# Editing a minibinder against a ChrR-like cupin protein

The target was a ChrR-like cupin domain-containing protein from Paenibacillaceae.

Target sequence: MENKHVIIPKEKMVWSPGVYENTEMCYLWDDPELERRVFLLKMKPGSVIPMHDHPQREIAMLLEGEMILNETEIMREGDFLTAGLGESHEVTTEKGCVLFLYIDYNVEKKKIVDAL

Starting binder: MDIVKEFLLKIKAGKLGDKEALEVILEFFEKVKEKGKELSREEMEEIAKVLHKVLQKSAYDRSLSKERFEVMDYYFYLMFQLHQ

Predicted structure:
Amino acid sequence: MENKHVIIPKEKMVWSPGVYENTEMCYLWDDPELERRVFLLKMKPGSVIPMHDHPQREIAMLLEGEMILNETEIMREGDFLTAGLGESHEVTTEKGCVLFLYIDYNVEKKKIVDAL
Amino acid sequence: MDIVKEFLLKIKAGKLGDKEALEVILEFFEKVKEKGKELSREEMEEIAKVLHKVLQKSAYDRSLSKERFEVMDYYFYLMFQLHQ
């Protein structure tokens, strides 16, 4: 098998409009068969990701700046977050931030099987 | 009529509530899979624009989180394809 590792130099990263207003996303890697995706998310100062549930496993690390979850929980550069089924949060940032995000959609499938 | 054109006309008519729009999107992708439809780049661009609008409009309705995340997964798939 050929070596298939992927390197994306920072200077070749492309930023596109994000799903939420005043956000941008950099699409880094996906495996659509395993339903796994990796992005960077940039939130401009004052942006909001509204309260939402997590029907998937979300794994995040704050690369730059600060953000606030549920108006009270501050994450700073280097902090780690994971959220999944039964967890919810709203995210705000006063000064802006950049997050690394890994999303694994298979968590719901496993929990459905376990409930049968 | 082509299932993509039918879908785009239905969504762009602007008569669907947020939940109904998300459900129509999910039904559309089930039809794409069922029929083995291969989407052209132009179709993927148009579909992605529509999904983006629906996702932005529904962003503040927490009761739609499940449907929204399913639609977001399709949106991200399209965006990864378009960034190739």

All structures and changes in binding were computed, not measured.

Step 1. Asparagine in place of His83 left predicted binding about level with the parent, the best design so far, and was not kept. In binder helix 4, histidine had hydrogen-bonded to target Ser16 and rested against Tyr27. The smaller amide only grazed them, suggesting that those contacts contributed little.

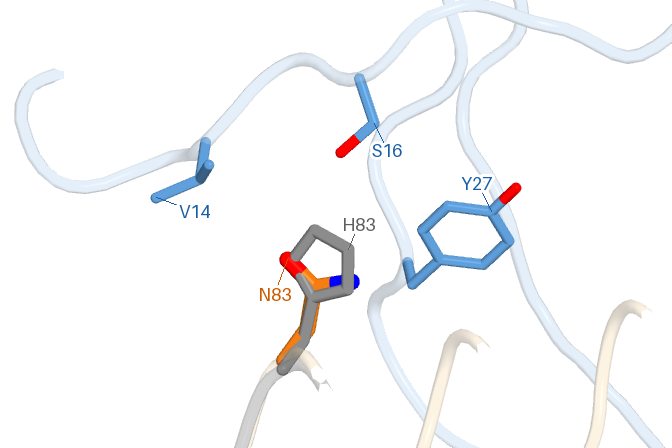
Asparagine (orange) in place of His83 (gray), with target Val14, Ser16 and Tyr27 in blue. Only one of the repeated predictions is pictured each time, with dashes for its possible hydrogen bonds; some don't hold up in repeat predictions, and the text doesn't count them.

Step 2. Phenylalanine in place of Arg62, with tryptophan in place of Met72, was disfavored by the calculation. From a binder loop, arginine had formed a salt bridge with target Asp53 and a hydrogen bond to Ser88, neither possible for phenylalanine. Methionine, in helix 4, had touched target Val19. The variant could not be placed reliably, and either edit may have been responsible.

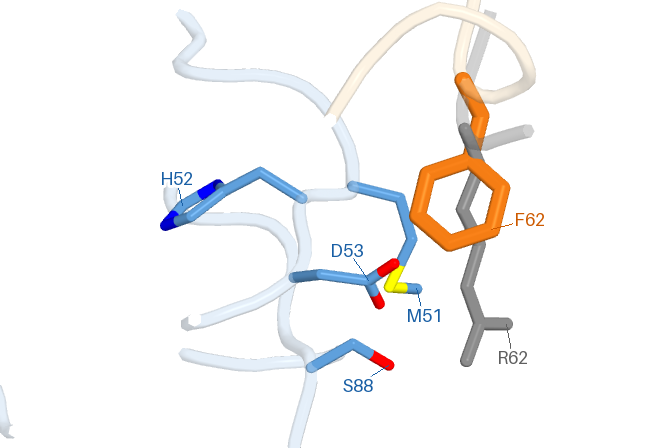
Phenylalanine in place of Arg62, with target Met51, His52, Asp53 and Ser88.

Step 3. Tryptophan in place of Asp73 and leucine in place of Phe76 gave a poorer predicted binder. In helix 4, aspartate had paired with target Arg37, while phenylalanine lay against a largely hydrophobic target patch including Met25, Tyr27 and Phe39. The new binding geometry was uncertain, and the losses of charge and aromatic ring could not be separated.

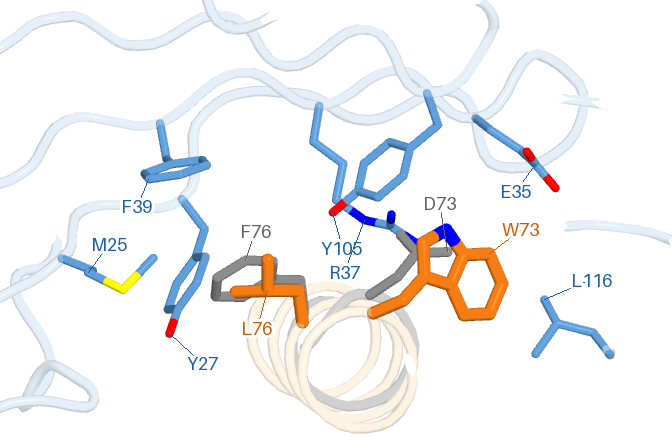
Tryptophan in place of Asp73 and leucine in place of Phe76, with target Tyr27, Arg37, Phe39 and Tyr105.

Step 4. Asparagine in place of His52, with tryptophan in place of Phe80, was favored by the calculation, and both were carried forward. Asparagine preserved a hydrogen bond from helix 3 to the backbone of target Gly18, and nearby binder Gln56 now engaged target Gly18, Val19 and Tyr20. Tryptophan still covered the target strand from Tyr27 to Asp30 but gave up Arg37 and Phe39. This step alone could credit neither edit.

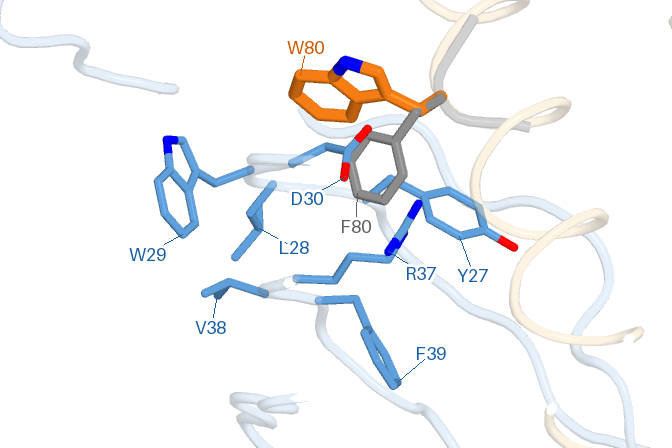
Tryptophan in place of Phe80, with target Tyr27 to Asp30, Arg37 and Phe39.

Step 5. Lysine in place of Glu38 was predicted to be helpful and was kept. Neither side chain at this loop position touched the target consistently. Elsewhere, binder Lys33 reached target Asp114, while binder Ser65 let go of target Asp53. The charge reversal may have acted indirectly, but the contacts did not explain the gain.

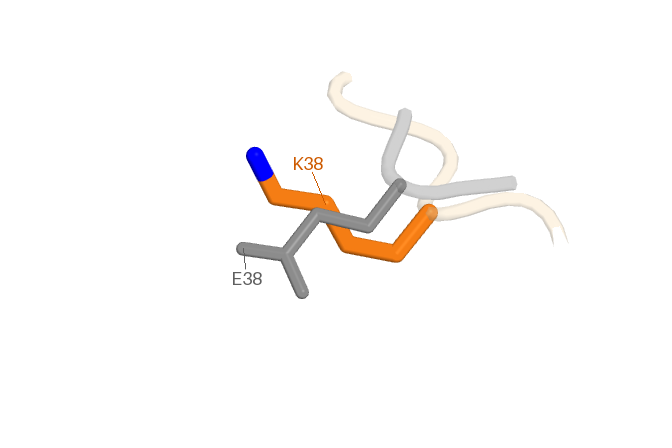
Lysine in place of Glu38, with no target residue near enough to draw.

Step 6. With methionine in place of His83, the predicted effect was strongly negative. Histidine had touched target Val14 and hydrogen-bonded to Ser16; the variant had no dependable placement. A flexible, nonpolar side chain may be a poor fit for this end of helix 4.

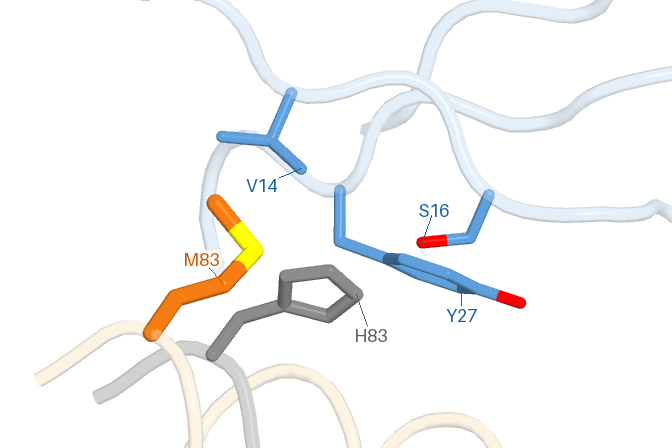
Methionine in place of His83, with target Val14, Ser16 and Tyr27.

Step 7. Asparagine in place of His83, now on a parent carrying Asn52, Trp80 and Lys38, gave a better predicted binder and was retained. Again it only brushed target Val14, Ser16 and Tyr27, but binder Ser65 recovered its hydrogen bond to the backbone of target Asp53. The contrast with step 1 suggested an indirect benefit that depended on the rest of the sequence.

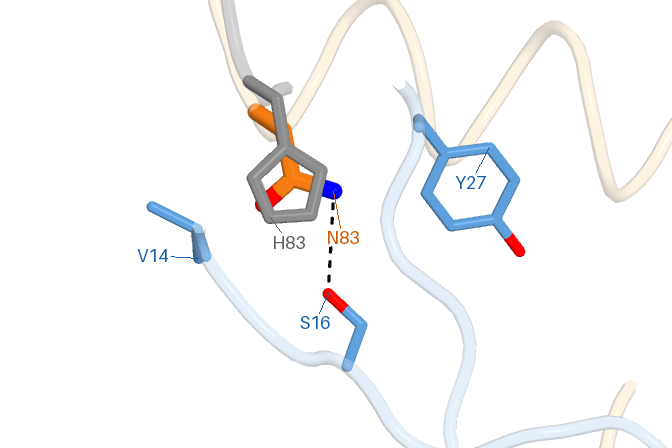
Asparagine in place of His83, with target Val14, Ser16 and Tyr27.

Step 8. Asparagine in place of Asp73 was strongly disfavored by the calculation. In the parent, aspartate formed a salt bridge with target Arg37 and hydrogen bonds to the backbone of target Asn106 and Val107. Asparagine kept only a contact with target Tyr105. Because these side chains are nearly the same size, the loss pointed to a need for the charged carboxylate.

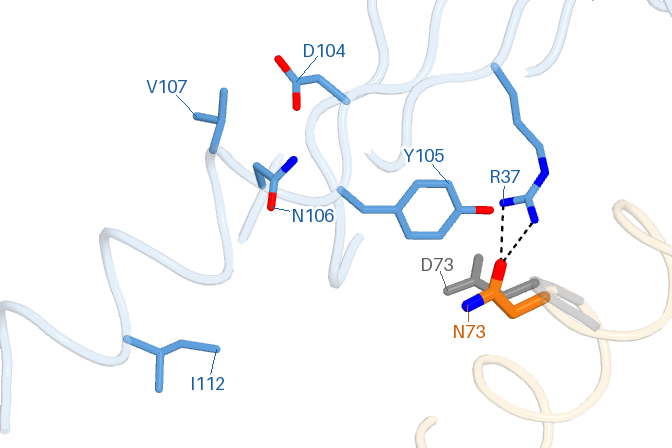
Asparagine in place of Asp73, with target Arg37, Tyr105, Asn106 and Val107.

Step 9. Glutamate in place of Ser65 was predicted to be harmful. It kept the hydrogen bond from helix 4 to the backbone of target Asp53 and leaned on target His52, but binder Arg62 lost its salt bridge to that aspartate. Repulsion between neighboring acids was a plausible cause.

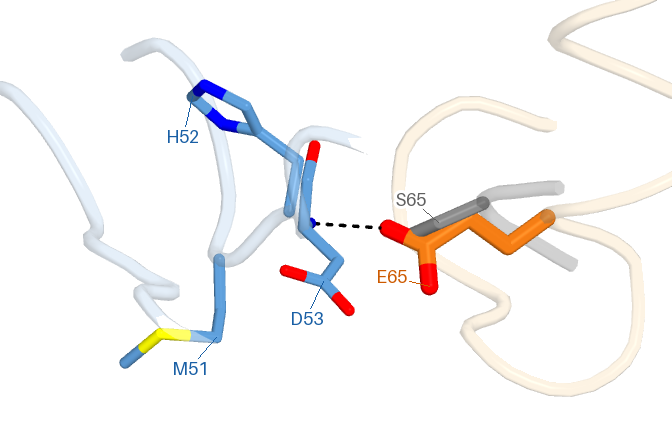
Glutamate in place of Ser65, with target Met51, His52 and Asp53.

Step 10. Glutamine in place of Ser65 was predicted to be harmless, but offered no clear gain, so serine stayed. It met target His52 and Asp53 as glutamate had, yet the salt bridge from binder Arg62 survived. This suggested that charge, more than length, had been the difficulty in step 9.

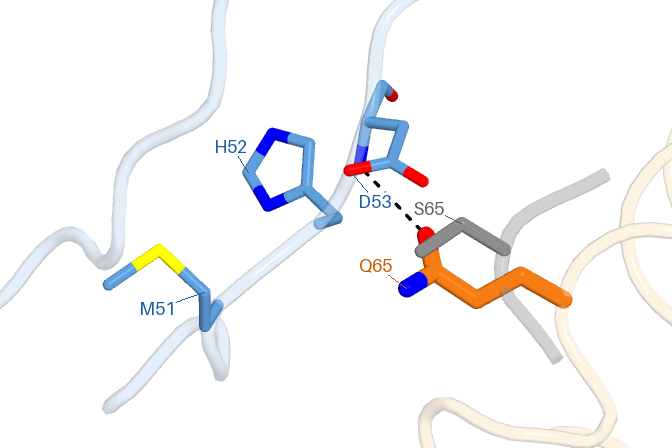
Glutamine in place of Ser65, with target Met51, His52 and Asp53.

Step 11. Asparagine in place of Asp73, with methionine in place of Phe76, made a much poorer predicted binder. Asparagine hydrogen-bonded to target Arg37 but lacked the salt bridge and the bonds to the target's Asn106 and Val107 backbone. Methionine still covered target Met25, Tyr27 and Phe39. Given step 8, the asparagine could have accounted for the loss by itself.

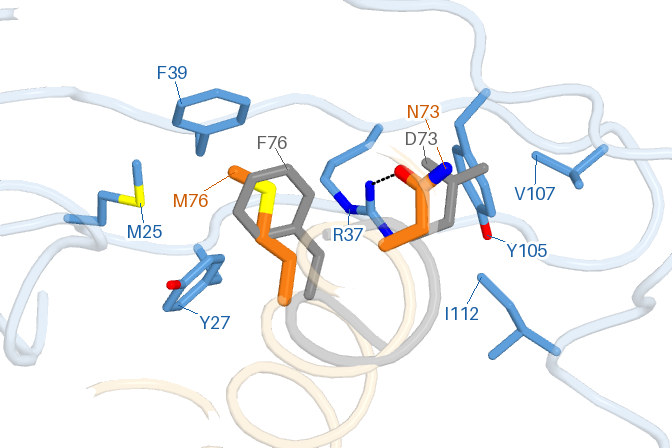
Asparagine in place of Asp73 and methionine in place of Phe76, with target Met25, Tyr27, Arg37, Phe39 and Tyr105.

Step 12. Phenylalanine in place of Tyr75 had a strongly negative predicted effect. This helix 4 tyrosine had rested on target Val19 and hydrogen-bonded to the backbone of Pro17. Removing just its hydroxyl left the complex without a reliable arrangement, so that bond probably helped to position the binder.

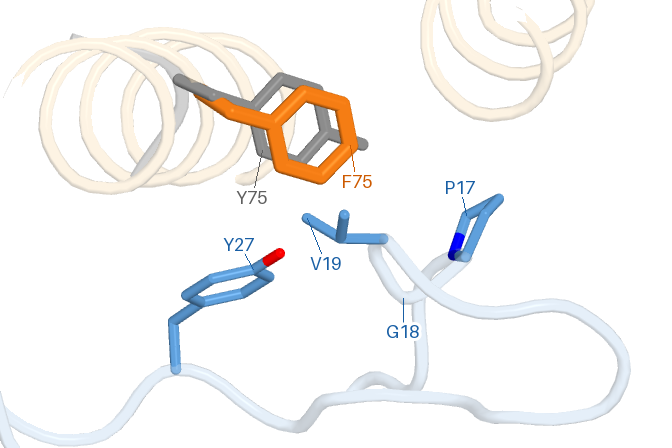
Phenylalanine in place of Tyr75, with target Pro17, Gly18, Val19 and Tyr27.

Step 13. Phenylalanine in place of Trp80 was about neutral in the calculation, and the parent kept tryptophan. The smaller ring held target Tyr27, Trp29 and Asp30, trading Leu28 for Arg37 and Phe39. Either aromatic seemed adequate, hinting that binder Asn52 had mattered more in step 4, although the parent had changed since then.

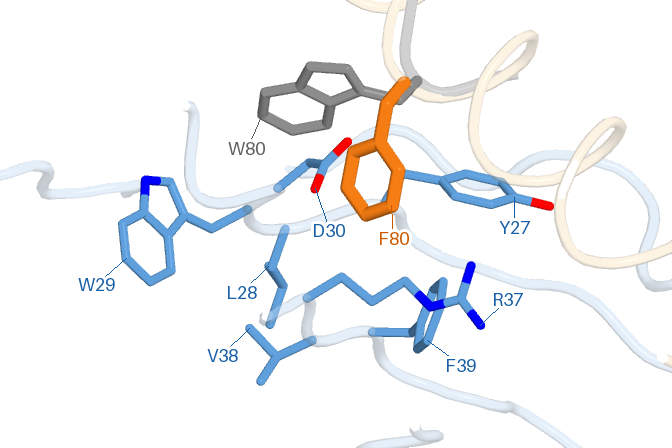
Phenylalanine in place of Trp80, with target Tyr27 to Asp30, Arg37 and Phe39.

Step 14. Phenylalanine in place of Asp73 was predicted to be very harmful. No trustworthy complex emerged. A bulky nonpolar ring can neither form a salt bridge with target Arg37 nor replace the hydrogen bonds to the target's Asn106 and Val107 backbone, which probably explained the loss.

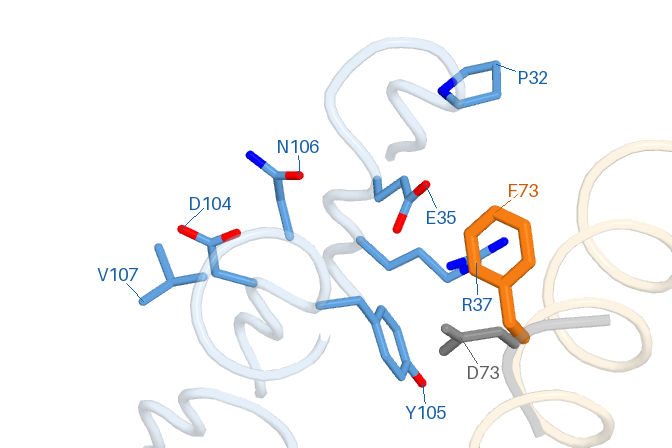
Phenylalanine in place of Asp73, with target Arg37, Tyr105, Asn106 and Val107.

Step 15. Glutamine in place of Met72, with methionine in place of Phe76, was heavily disfavored by the calculation. Glutamine still touched target Val19, and methionine still reached target Met25, Tyr27 and Phe39, although binder helix 2 lost contacts with target Lys111 and Asp114. A polar amide against valine, or a flexible chain between aromatic rings, may have fitted less well, but neither edit was tested alone.

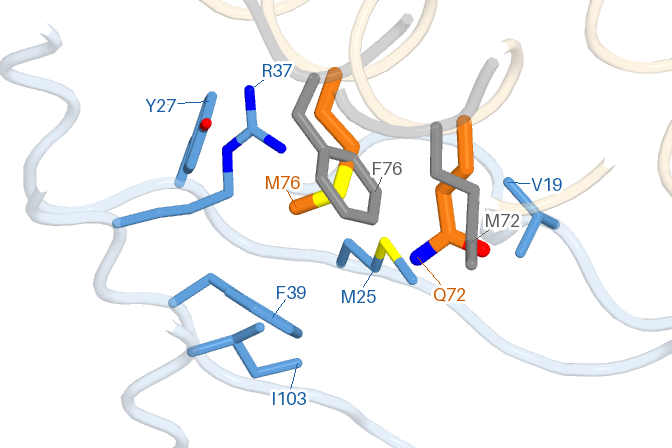
Glutamine in place of Met72 and methionine in place of Phe76, with target Val19, Met25, Tyr27 and Phe39.

Step 16. Leucine in place of Arg68 and tyrosine in place of Asp73 produced a far poorer predicted binder. Its position on the target was uncertain. Arginine, in helix 4, had only skimmed target Val19 and Tyr20, so losing the aspartate opposite target Arg37 was the likelier cause, though leucine's share remained unknown.

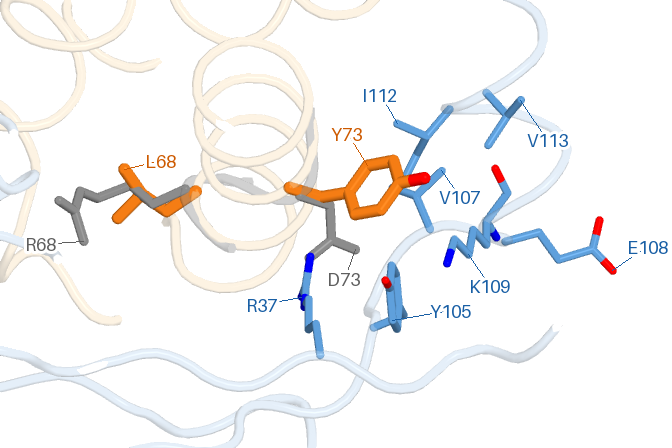
Leucine in place of Arg68 and tyrosine in place of Asp73, overlaid on the parent's pose, with target Arg37, Tyr105, Val107 and Ile112.

Step 17. For phenylalanine in place of Lys66, the predicted effect was sharply negative. Lysine, in helix 4, had scarcely reached target Pro55, whereas the ring settled against both Pro55 and Leu85. However, binder Phe29 lost target Ala115 and Leu116, and binder Glu30 lost target Lys111. The new local packing apparently came at the expense of helix 2.

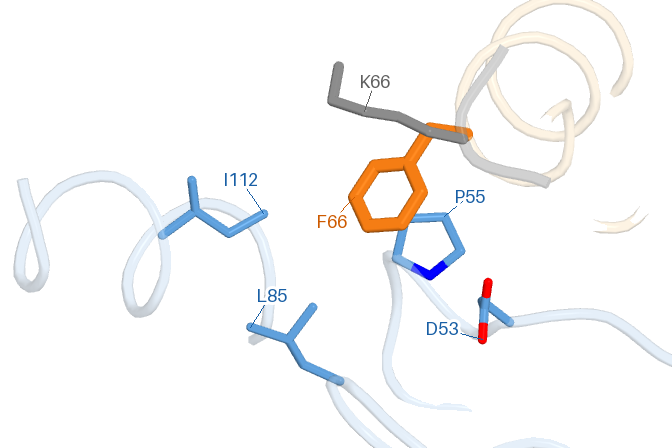
Phenylalanine in place of Lys66, with target Asp53, Pro55, Leu85 and Ile112.

Step 18. Alanine in place of Glu30 was predicted to be highly harmful. It removed the salt bridge from helix 2 to target Lys111 and made no lasting contact of its own. Binder Arg62 and Ser65 also lost hydrogen bonds. The same bridge had vanished without penalty in step 10, so its loss was probably only part of the explanation.

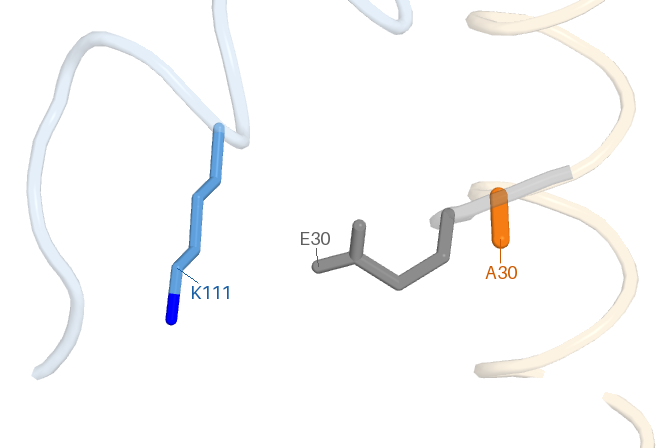
Alanine in place of Glu30, with target Lys111.

Step 19. Leucine in place of Met79 was disfavored by the calculation, and the parent stood. Methionine, in helix 4, had lain against target Tyr27; leucine met Ser16 and Met25 instead. Binder Glu30, Arg62 and Ser65 all lost polar contacts, suggesting that the branched side chain altered how the binder sat.

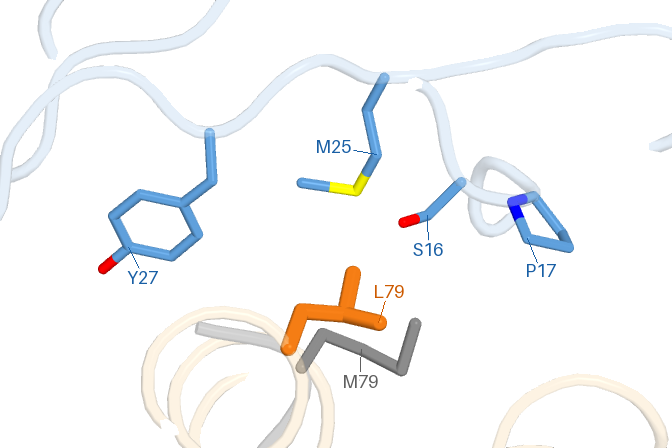
Leucine in place of Met79, with target Ser16, Pro17, Met25 and Tyr27.

The best design came from step 7 and was a far better predicted binder than the starting one, with a confidently modelled interface. It carried lysine in place of Glu38, asparagine in place of both His52 and His83, and tryptophan in place of Phe80.

Final binder: MDIVKEFLLKIKAGKLGDKEALEVILEFFEKVKEKGKKLSREEMEEIAKVLNKVLQKSAYDRSLSKERFEVMDYYFYLMWQLNQ

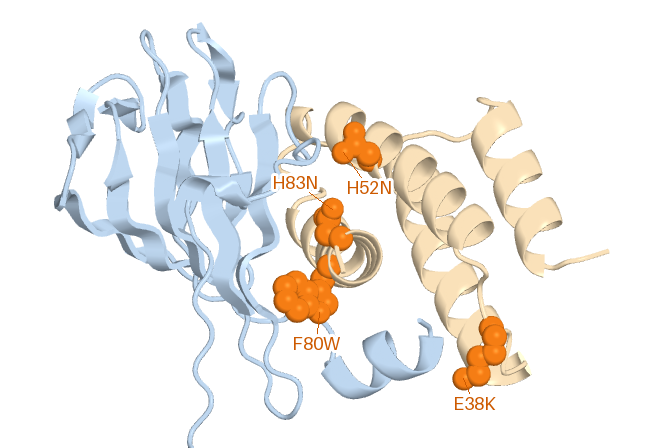
The final complex, with the target in pale blue, the binder in pale orange and the side chains that differ from the start as orange spheres.

The predictions favored an interface centered on binder helix 4. Its clearest requirements were Asp73, with a carboxylate facing target Arg37 and the backbone of Asn106 and Val107, and Tyr75, with a hydroxyl for the backbone of target Pro17. Even close analogues fared badly at these positions. Binder position 80 accepted either phenylalanine or tryptophan against the target strand around Tyr27, while position 79 preferred methionine to leucine. Binder Met72 and Phe76 supplied hydrophobic packing and Arg62 paired with target Asp53; all seemed worth keeping, although they were changed only in double edits.

Around this center, the predictions favored binder Glu30 opposite target Lys111, an uncharged polar residue at position 65, asparagine at 83 and, for reasons the contacts did not reveal, lysine at 38. Binder Asn52 and Gln56 held the backbone of target Gly18, though neither was tested alone. The choices to avoid were glutamate at binder position 65, methionine at 83, and phenylalanine at 66, whose added contacts accompanied much weaker predicted binding.